# Reading a minibinder's interface with a CDGSH iron-binding protein

The starting design is an 87-residue helical minibinder that rests mainly its first two helices against the target, a cnidarian iron-binding zinc finger CDGSH type domain-containing protein (possibly just one domain of it).

Target: MKVFHYCDATVIAAKEPFQVELVEGKKYSWCKCGLSKKQPFCDGRHKVTQIKPVRFVAEVTSSEIFLCGCKQTGSPPFCDGTHATEKVQCANL

Starting design: GISPRARRRAAREKLRIYRRMKRIYRREGGMSRHELEAIQGRMMSALYTKRNARRAIRFFRRRARRFPLYAEDLEEAIRVARRLLRQ

Backbone model:
């Protein structure tokens, strides 16, 4: 059984993915903890937690990329459909 | 691991496949917007690890059976993912 701590819990930031524009070759930091005020990207607020952002390099230039907003994806930082589950959809934001 | 050039080529191929599926979706429907979003995310996550590529292949196979209108595009996405596994 895991002991819940305020600083160790991810927060559902949105019930749908964020559609973003990515530029090939550019580095991004996806907010995993859910606390960023610049969702879906890191703004440094993760530092009050032990949860690190997910850094990645964009492999394509596109405005049609979907990054996870619920922070429950099994394939971070990308949407895998987990947001559509009842648990996420019924959460109080 | 996967060379940067192979990843970029695969990313472009997957984007083309996704755009074709999106055109079918706009005209025909047959799946939810959430399913289409999840498919694209699986395409992108597969670029970064072999584990994600194997998971994406299973995901696409189930969707190809469930959504026949999209089967050809999903089978192409599977072939792209398999090339990444051979890197």
């Amino acid at each position: 059984m895991k002991v819940f701590h305020y600083c160790d819990a991810t927060v559902i930031a949105a019930k749908e993915p964020f559609q973003v524009e990515l530029v090939e070759g550019k580095k991004y930091s996806w907010c995993k903890c859910g606390l960023s005020k610049k969702q879906p990207f890191c703004d440094g607020r993760h530092k009050v937690t032990q949860i690190k952002p997910v850094r990645f390099v964009a492999e394509v230039t596109s405005s049609e990329i979907f990054l996870c907003g619920c922070k429950q994806t099994g394939s971070p930082p990308f949407c895998d459909g987990t947001h559509a589950t009842e648990k996420v959809q019924c959460a109080n934001l | 691991g996967i060379s940067p050039r192979a990843r970029r080529r695969a990313a472009r191929e997957k984007l083309r496949i996704y755009r074709r599926m999106k055109r079918i979706y706009r005209r025909e429907g047959g799946m939810s917007r959430h399913e289409l979003e999840a498919i694209q995310g699986r395409m992108m996550s597969a670029l970064y690890t072999k584990r994600n590529a194997r998971r994406a292949i299973r995901f696409f196979r189930r969707r190809a059976r469930r959504f026949p209108l999209y089967a050809e595009d999903l089978e192409e996405a599977i072939r792209v993912a398999r090339r990444l596994l051979r890197q």

Binder helix 1 offers positive charges to target E24, E59 and E64. Helix 2 covers the target's hydrophobic I65, F66 and F78, while helix 3 reaches the loop at target G74. Structures and effects on binding alike are computed, reflecting a model's judgment of the interface rather than any measurement.

## Round 1: R8Y

R8, in binder helix 1, forms a salt bridge with target E24. What does a tyrosine do here?

Prediction: Computed binding drops sharply, and the binder cannot be placed with confidence. Tyrosine is neutral, so losing the charge pair is the likely cause.

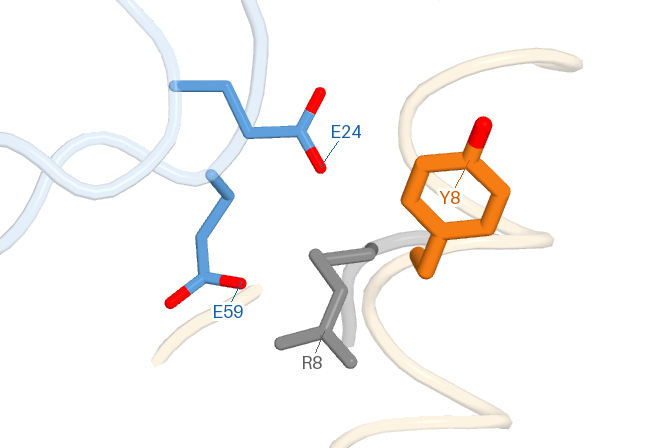
R8Y near target E24 and E59, with the old side chain gray, the new one orange and target residues blue. Dashes in these pictures mark polar contacts in a single prediction; a bond that most other predictions lack is treated as absent in the text.

## Round 2: R7V and G41S

Binder R7 pairs with target E59, and G41 in helix 2 grazes target F78 and C79. How do valine and serine fare?

Prediction: The pair comes out far behind, with no reliable pose. A lost salt bridge or crowding at position 41 could each be responsible.

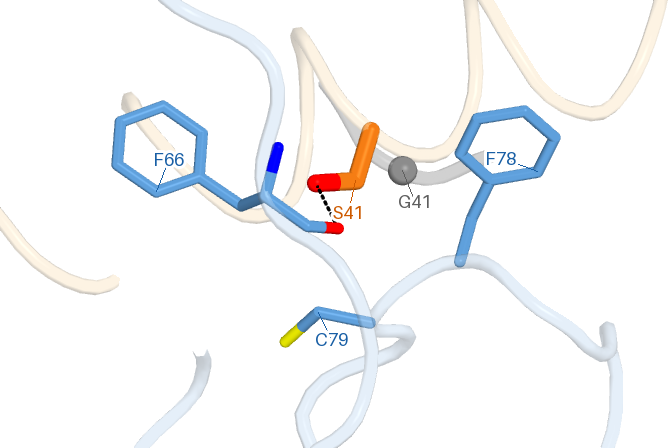
G41S beside target F66, F78 and C79.

## Round 3: G41I

What if only G41 changes, presenting isoleucine to target F78 and C79?

Prediction: The modelled interface deteriorates badly, and the docking becomes uncertain. Glycine probably lets helix 2 approach more closely than a branched side chain allows.

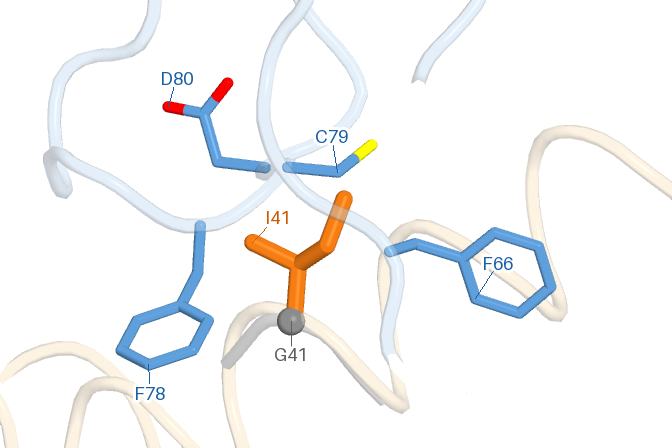
G41I laid onto the earlier pose, with target F66, F78, C79 and D80.

## Round 4: R12N

R12, in helix 1, has no steady target partner. Does changing it to asparagine matter?

Prediction: Computed binding goes down. N12 only brushes target V60, which explains little; asparagine's weaker taste for helices or the lost positive charge may contribute.

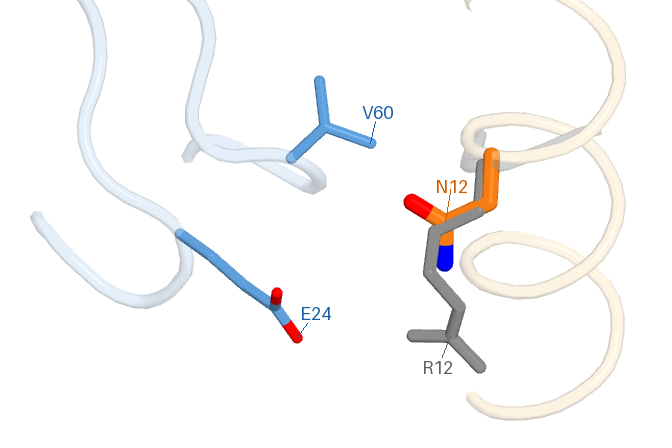
R12N with target E24 and V60.

## Round 5: Y18R

Helix 1's Y18 lightly contacts target E64 and F66. How does arginine compare?

Prediction: It comes out behind, and its placement is unsure. Although a target glutamate is nearby, the ring may suit this spot better than another charge.

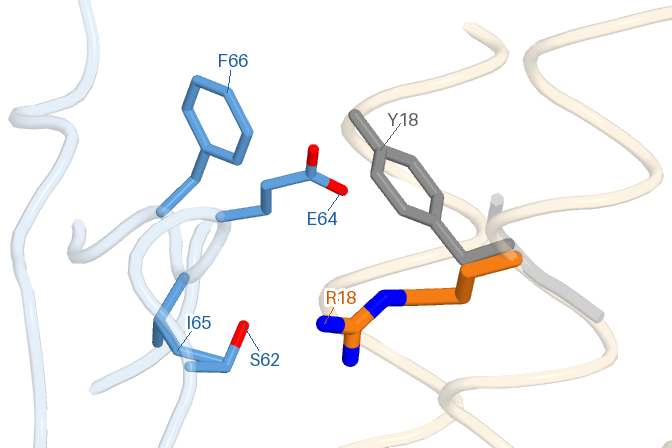
Y18R near target S62, E64, I65 and F66.

## Round 6: A38Y

A38, in helix 2, rests against target D80. What follows from a much larger side chain?

Prediction: The modelled interface deteriorates. Y38 reaches target C79, D80, G81 and H83, and binder S45 meets target S75. However, binder R8 loses target E24, and binder H34 loses its hydrogen bond to target H83. The ring may shift the whole binder, trading away established interactions.

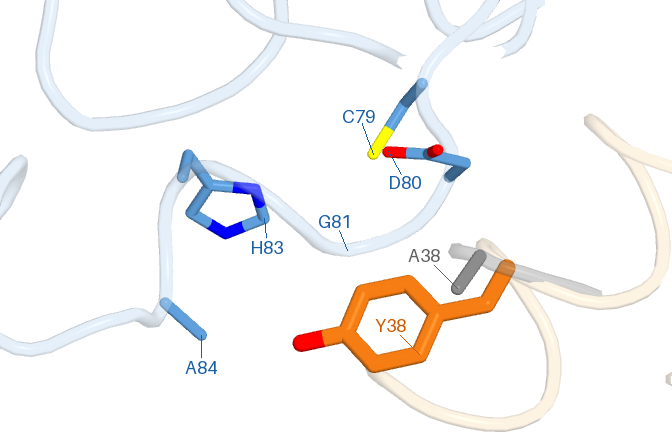
A38Y among target C79, D80, G81 and H83.

## Round 7: A11R

Helix 1's A11 sits against target E59 and V60. What happens with arginine there?

Prediction: The mutation is expected to be very harmful, and no trustworthy pose emerges. The space probably fits a methyl group but not a long side chain, even one of complementary charge.

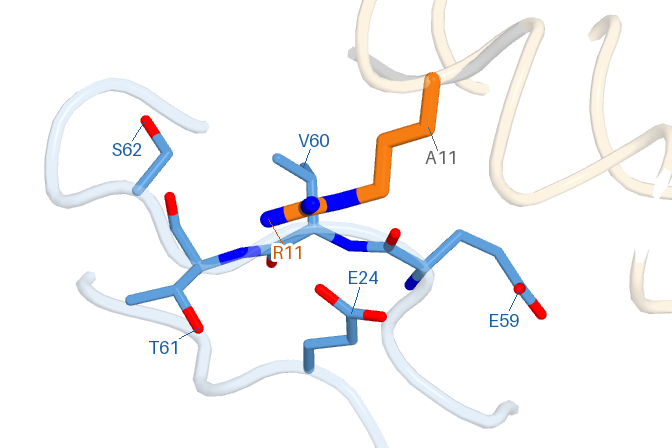
A11R laid onto the earlier pose, near target E24, E59 and V60.

## Round 8: E37N and A38M

In helix 2, E37 lies against target P17 and F66, and A38 against target D80. What do asparagine and methionine bring?

Prediction: Computed binding falls steeply, leaving the arrangement unresolved. Excess bulk at position 38 would echo round 6, but the two effects cannot be separated.

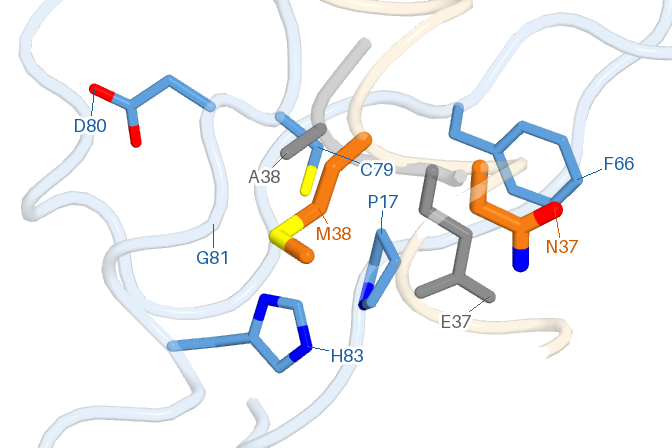
E37N and A38M with target P17, F66, D80 and H83.

## Round 9: Y18F and M44V

Binder Y18 skims target E64 and F66, while helix 2's M44 presses on target I65 and F78. What if both are trimmed?

Prediction: This variant falls far behind and lacks a dependable pose. Valine may be too short to reach the hydrophobic patch, though the missing tyrosine hydroxyl could also matter.

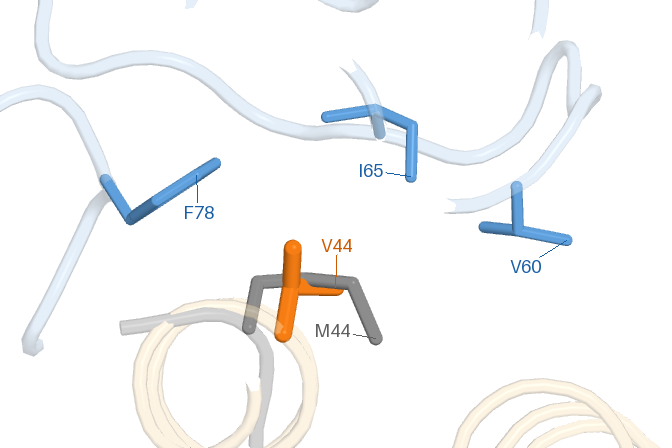
M44V facing target V60, I65 and F78.

## Round 10: N52R

The best design so far is still the starting one, whose N52 in helix 3 makes no lasting target contact. What does arginine change?

Prediction: The modelled interface improves, and N52R is carried forward. R52 lies against target S75 and hydrogen-bonds to the backbone of target P76. Its length apparently spans a gap that asparagine cannot.

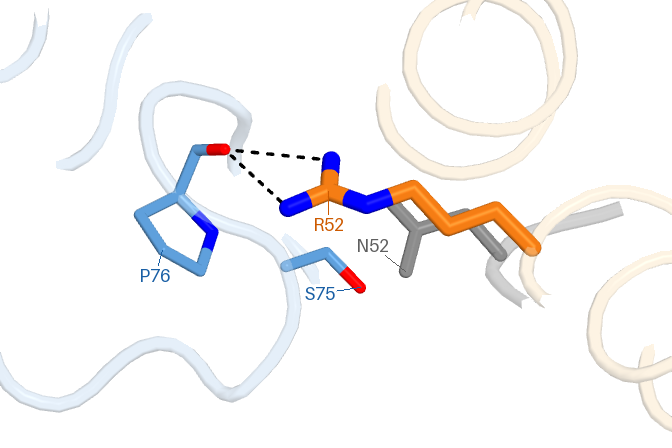
N52R beside target S75 and P76.

## Round 11: R9K and R23E

Neither R9 nor R23, both in helix 1, steadily touches the target. What comes of a conservative swap plus a charge reversal?

Prediction: Together they are predicted to be harmless, but bring no gain and are not kept. Neither new residue engages the target, which probably explains the tolerance.

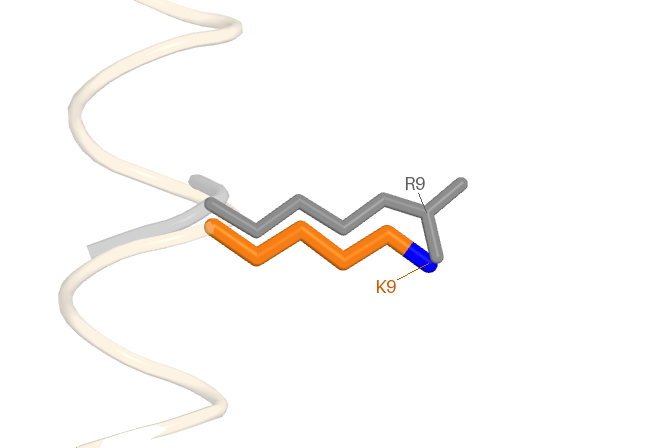
R9K, with no target residue close enough to draw.

## Round 12: Q40N

Helix 2's Q40 hydrogen-bonds to the target backbone at E64 and F66 and contacts target I65 and F66. What if its amide sits on a shorter stalk?

Prediction: Computed binding goes up, so Q40N joins N52R. N40 keeps the bond to target E64 and the packing against target F66. Binder R42 gains a hydrogen bond to target S75 and binder S45 meets target F78, while binder R7 loses its salt bridge. The shorter side chain may let helix 2 settle more snugly.

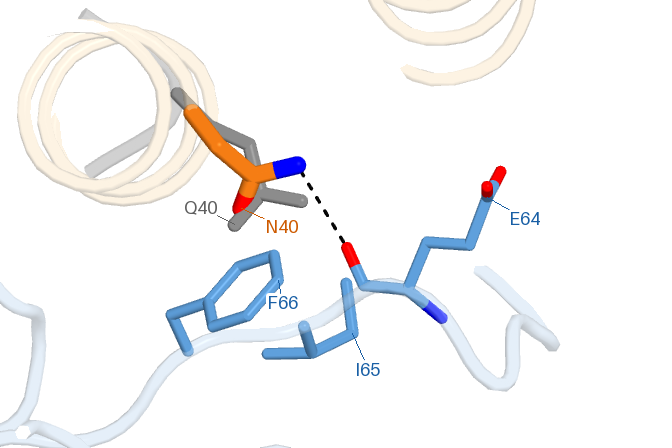
Q40N alongside target E64, I65 and F66.

## Round 13: Y48I

Y48, in helix 2, hydrogen-bonds to the backbone of target V57 and leans on target E59 and F78. How does isoleucine do?

Prediction: It comes out about level and is not adopted. I48 retains only target F78, which binder S45 no longer touches. Tyrosine's additional contacts seem dispensable.

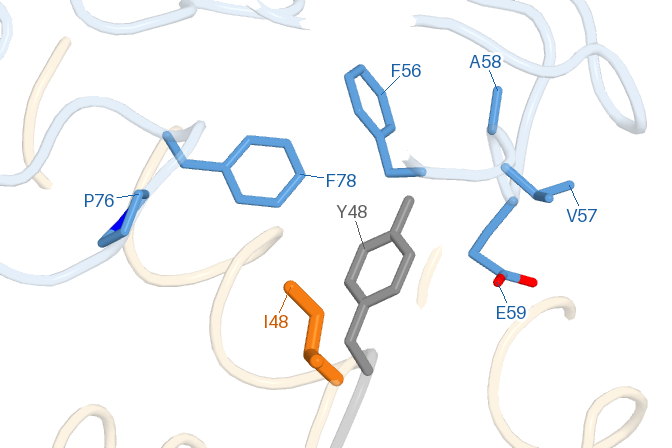
Y48I near target V57, E59 and F78.

## Round 14: A38P and S45L

Along helix 2, A38 touches target D80 and S45 touches target F78. What do proline and leucine do?

Prediction: The modelled interface deteriorates severely, with no clear docking position. Proline could distort the helix, or leucine could crowd target F78; neither is tested alone.

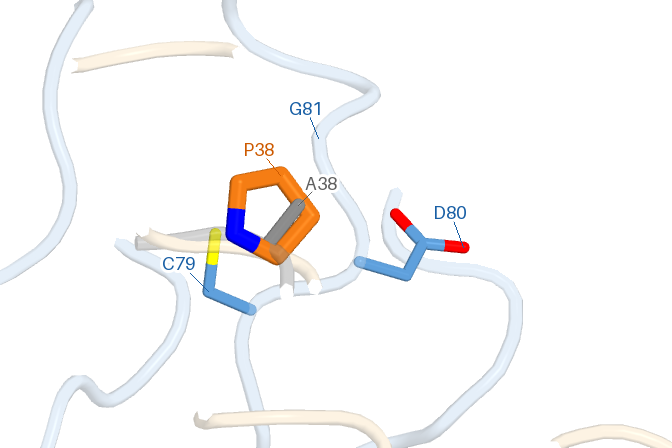
A38P laid onto the earlier pose, with target C79, D80 and G81.

## Round 15: M44F

Binder M44 nestles against target I65 and F78. How does an aromatic ring fare there?

Prediction: Computed binding is essentially unchanged, and methionine stays. F44 keeps both partners and adds target V60, which binder L15 loses. Binder R7 regains its salt bridge and N40 its bond to target F66, but binder E37 nears the like-charged target E16. These shifts may cancel.

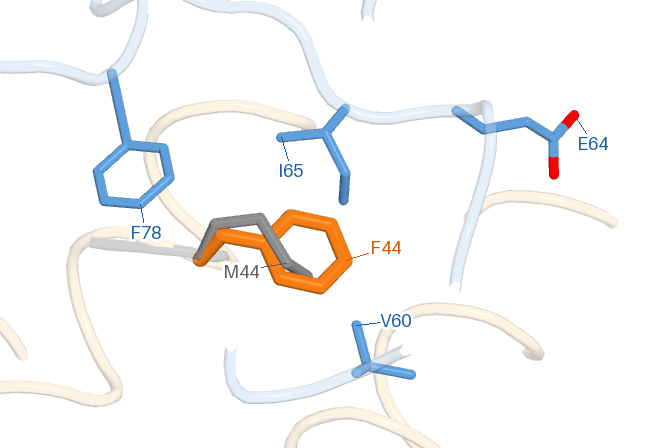
M44F with target V60, I65 and F78.

## Round 16: M44W

And what if tryptophan replaces M44 against target I65 and F78?

Prediction: It comes out far behind. W44 contacts target V60, S62, I65 and F78, and binder R7 regains its salt bridge, but binder L15 and S45 lose target V60 and F78, respectively. Since phenylalanine is tolerated, the larger ring probably overfills the site.

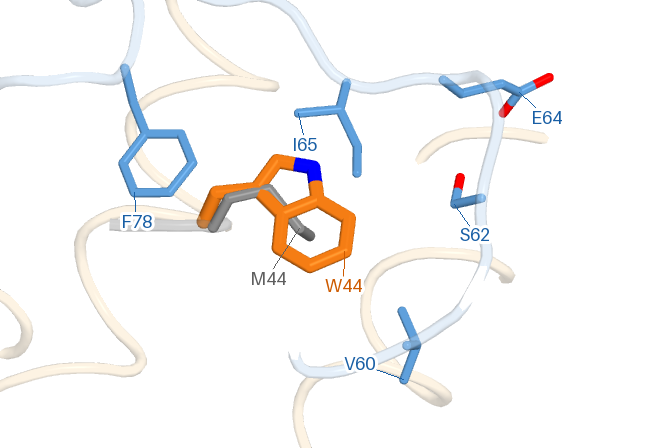
M44W among target V60, S62, I65 and F78.

## Round 17: R7L and R33P

Binder R7 rests on target E59, and R33, in the loop before helix 2, forms a salt bridge with target E16. What if both arginines go?

Prediction: Computed binding plunges, and the pose is doubtful. Less attraction to the glutamates or a stiffened loop might explain it, but neither mutation can be singled out.

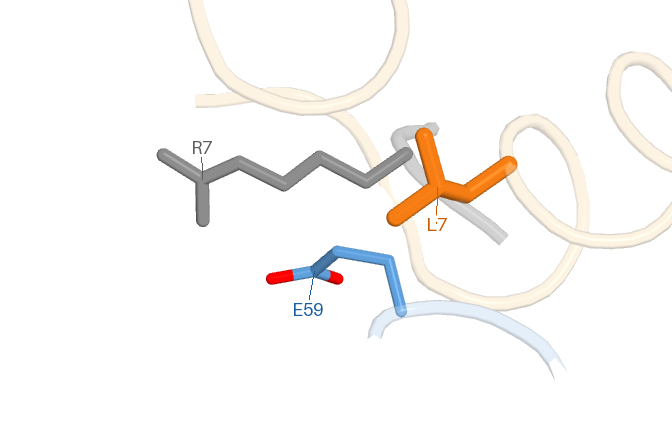
R7L next to target E59.

## Round 18: E37P and Y48I

Binder E37 contacts target P17 and F66; binder Y48 contacts target V57, E59 and F78. How do proline and isoleucine work together?

Prediction: They come out ahead, and both are kept. P37 holds the same partners, and I48 holds target F78. Binder R7 recovers its salt bridge, while binder L15 and S45 release target S62 and F78, respectively. Y48I alone is neutral, pointing to E37P, at least in this pairing. Proline is often tolerated near a helix's start, and may help by removing a negative charge near target E16.

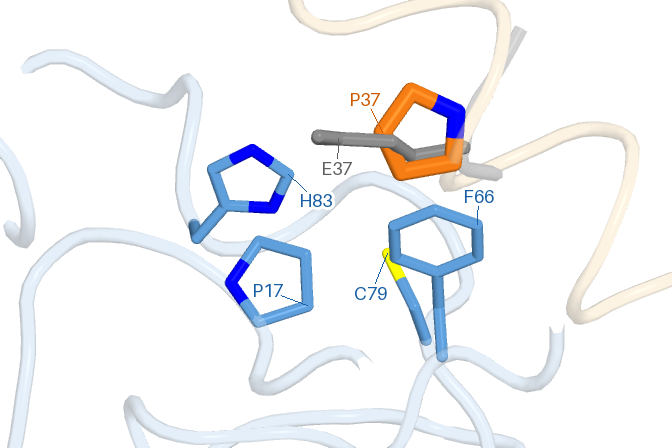
E37P with target P17, F66, C79 and H83.

## Round 19: R52N

Binder R52 hydrogen-bonds to the backbone of target P76. With helix 2 now altered, what does returning to asparagine do?

Prediction: The reversal is expected to be very harmful, and the binder has no convincing placement. R52 stays; as in round 10, its reach seems to matter.

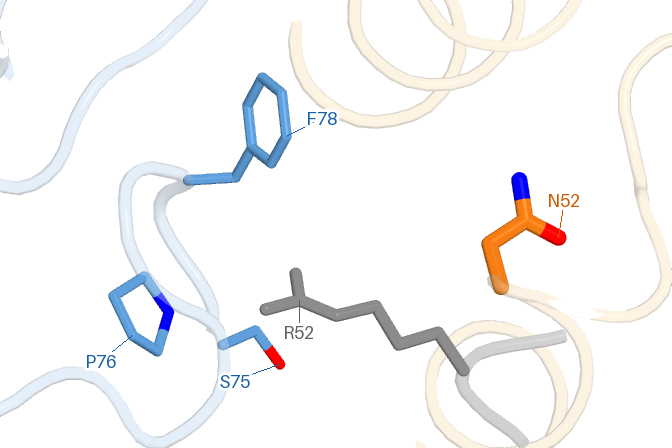
R52N laid onto the earlier pose, with target S75, P76 and F78.

## What this target wants

The best design overall carries E37P, Q40N, Y48I and N52R. It comes out far ahead of the start in the prediction, with a confidently modelled interface.

Final design: GISPRARRRAAREKLRIYRRMKRIYRREGGMSRHELPAINGRMMSALITKRRARRAIRFFRRRARRFPLYAEDLEEAIRVARRLLRQ

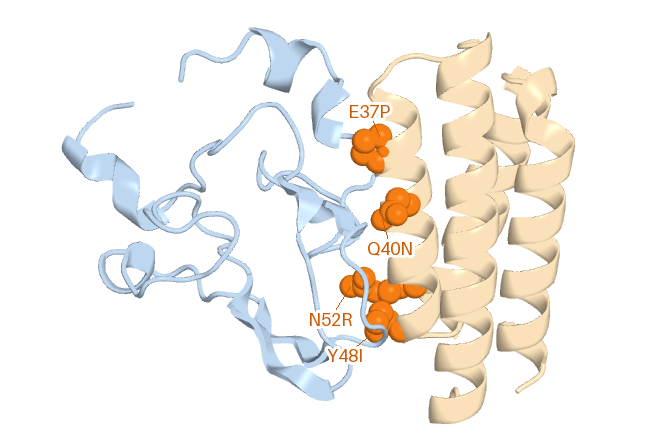
The final complex, with the target pale blue, the binder pale orange and the mutated side chains as orange spheres.

The predictions favor a close-fitting helix 2. Binder position 44 takes methionine or phenylalanine against target I65 and F78, position 40 prefers a short amide bonding to the target backbone, and position 48 accepts isoleucine or tyrosine. Proline at 37, tested alongside I48, suits target P17 and F66.

Around this core, they favor arginine at 52 reaching the backbone of target P76, and arginine at 8 pairing with target E24. Binder R7 and R33, facing target E59 and E16, also look worth keeping, although they are changed only in combinations. So do R12 and Y18, despite their sparse starting contacts.

They argue against enlarging binder A11, A38 or G41, placing tryptophan at 44, or removing positive charges that face target glutamates. On this surface, touching more target residues does not by itself raise computed binding.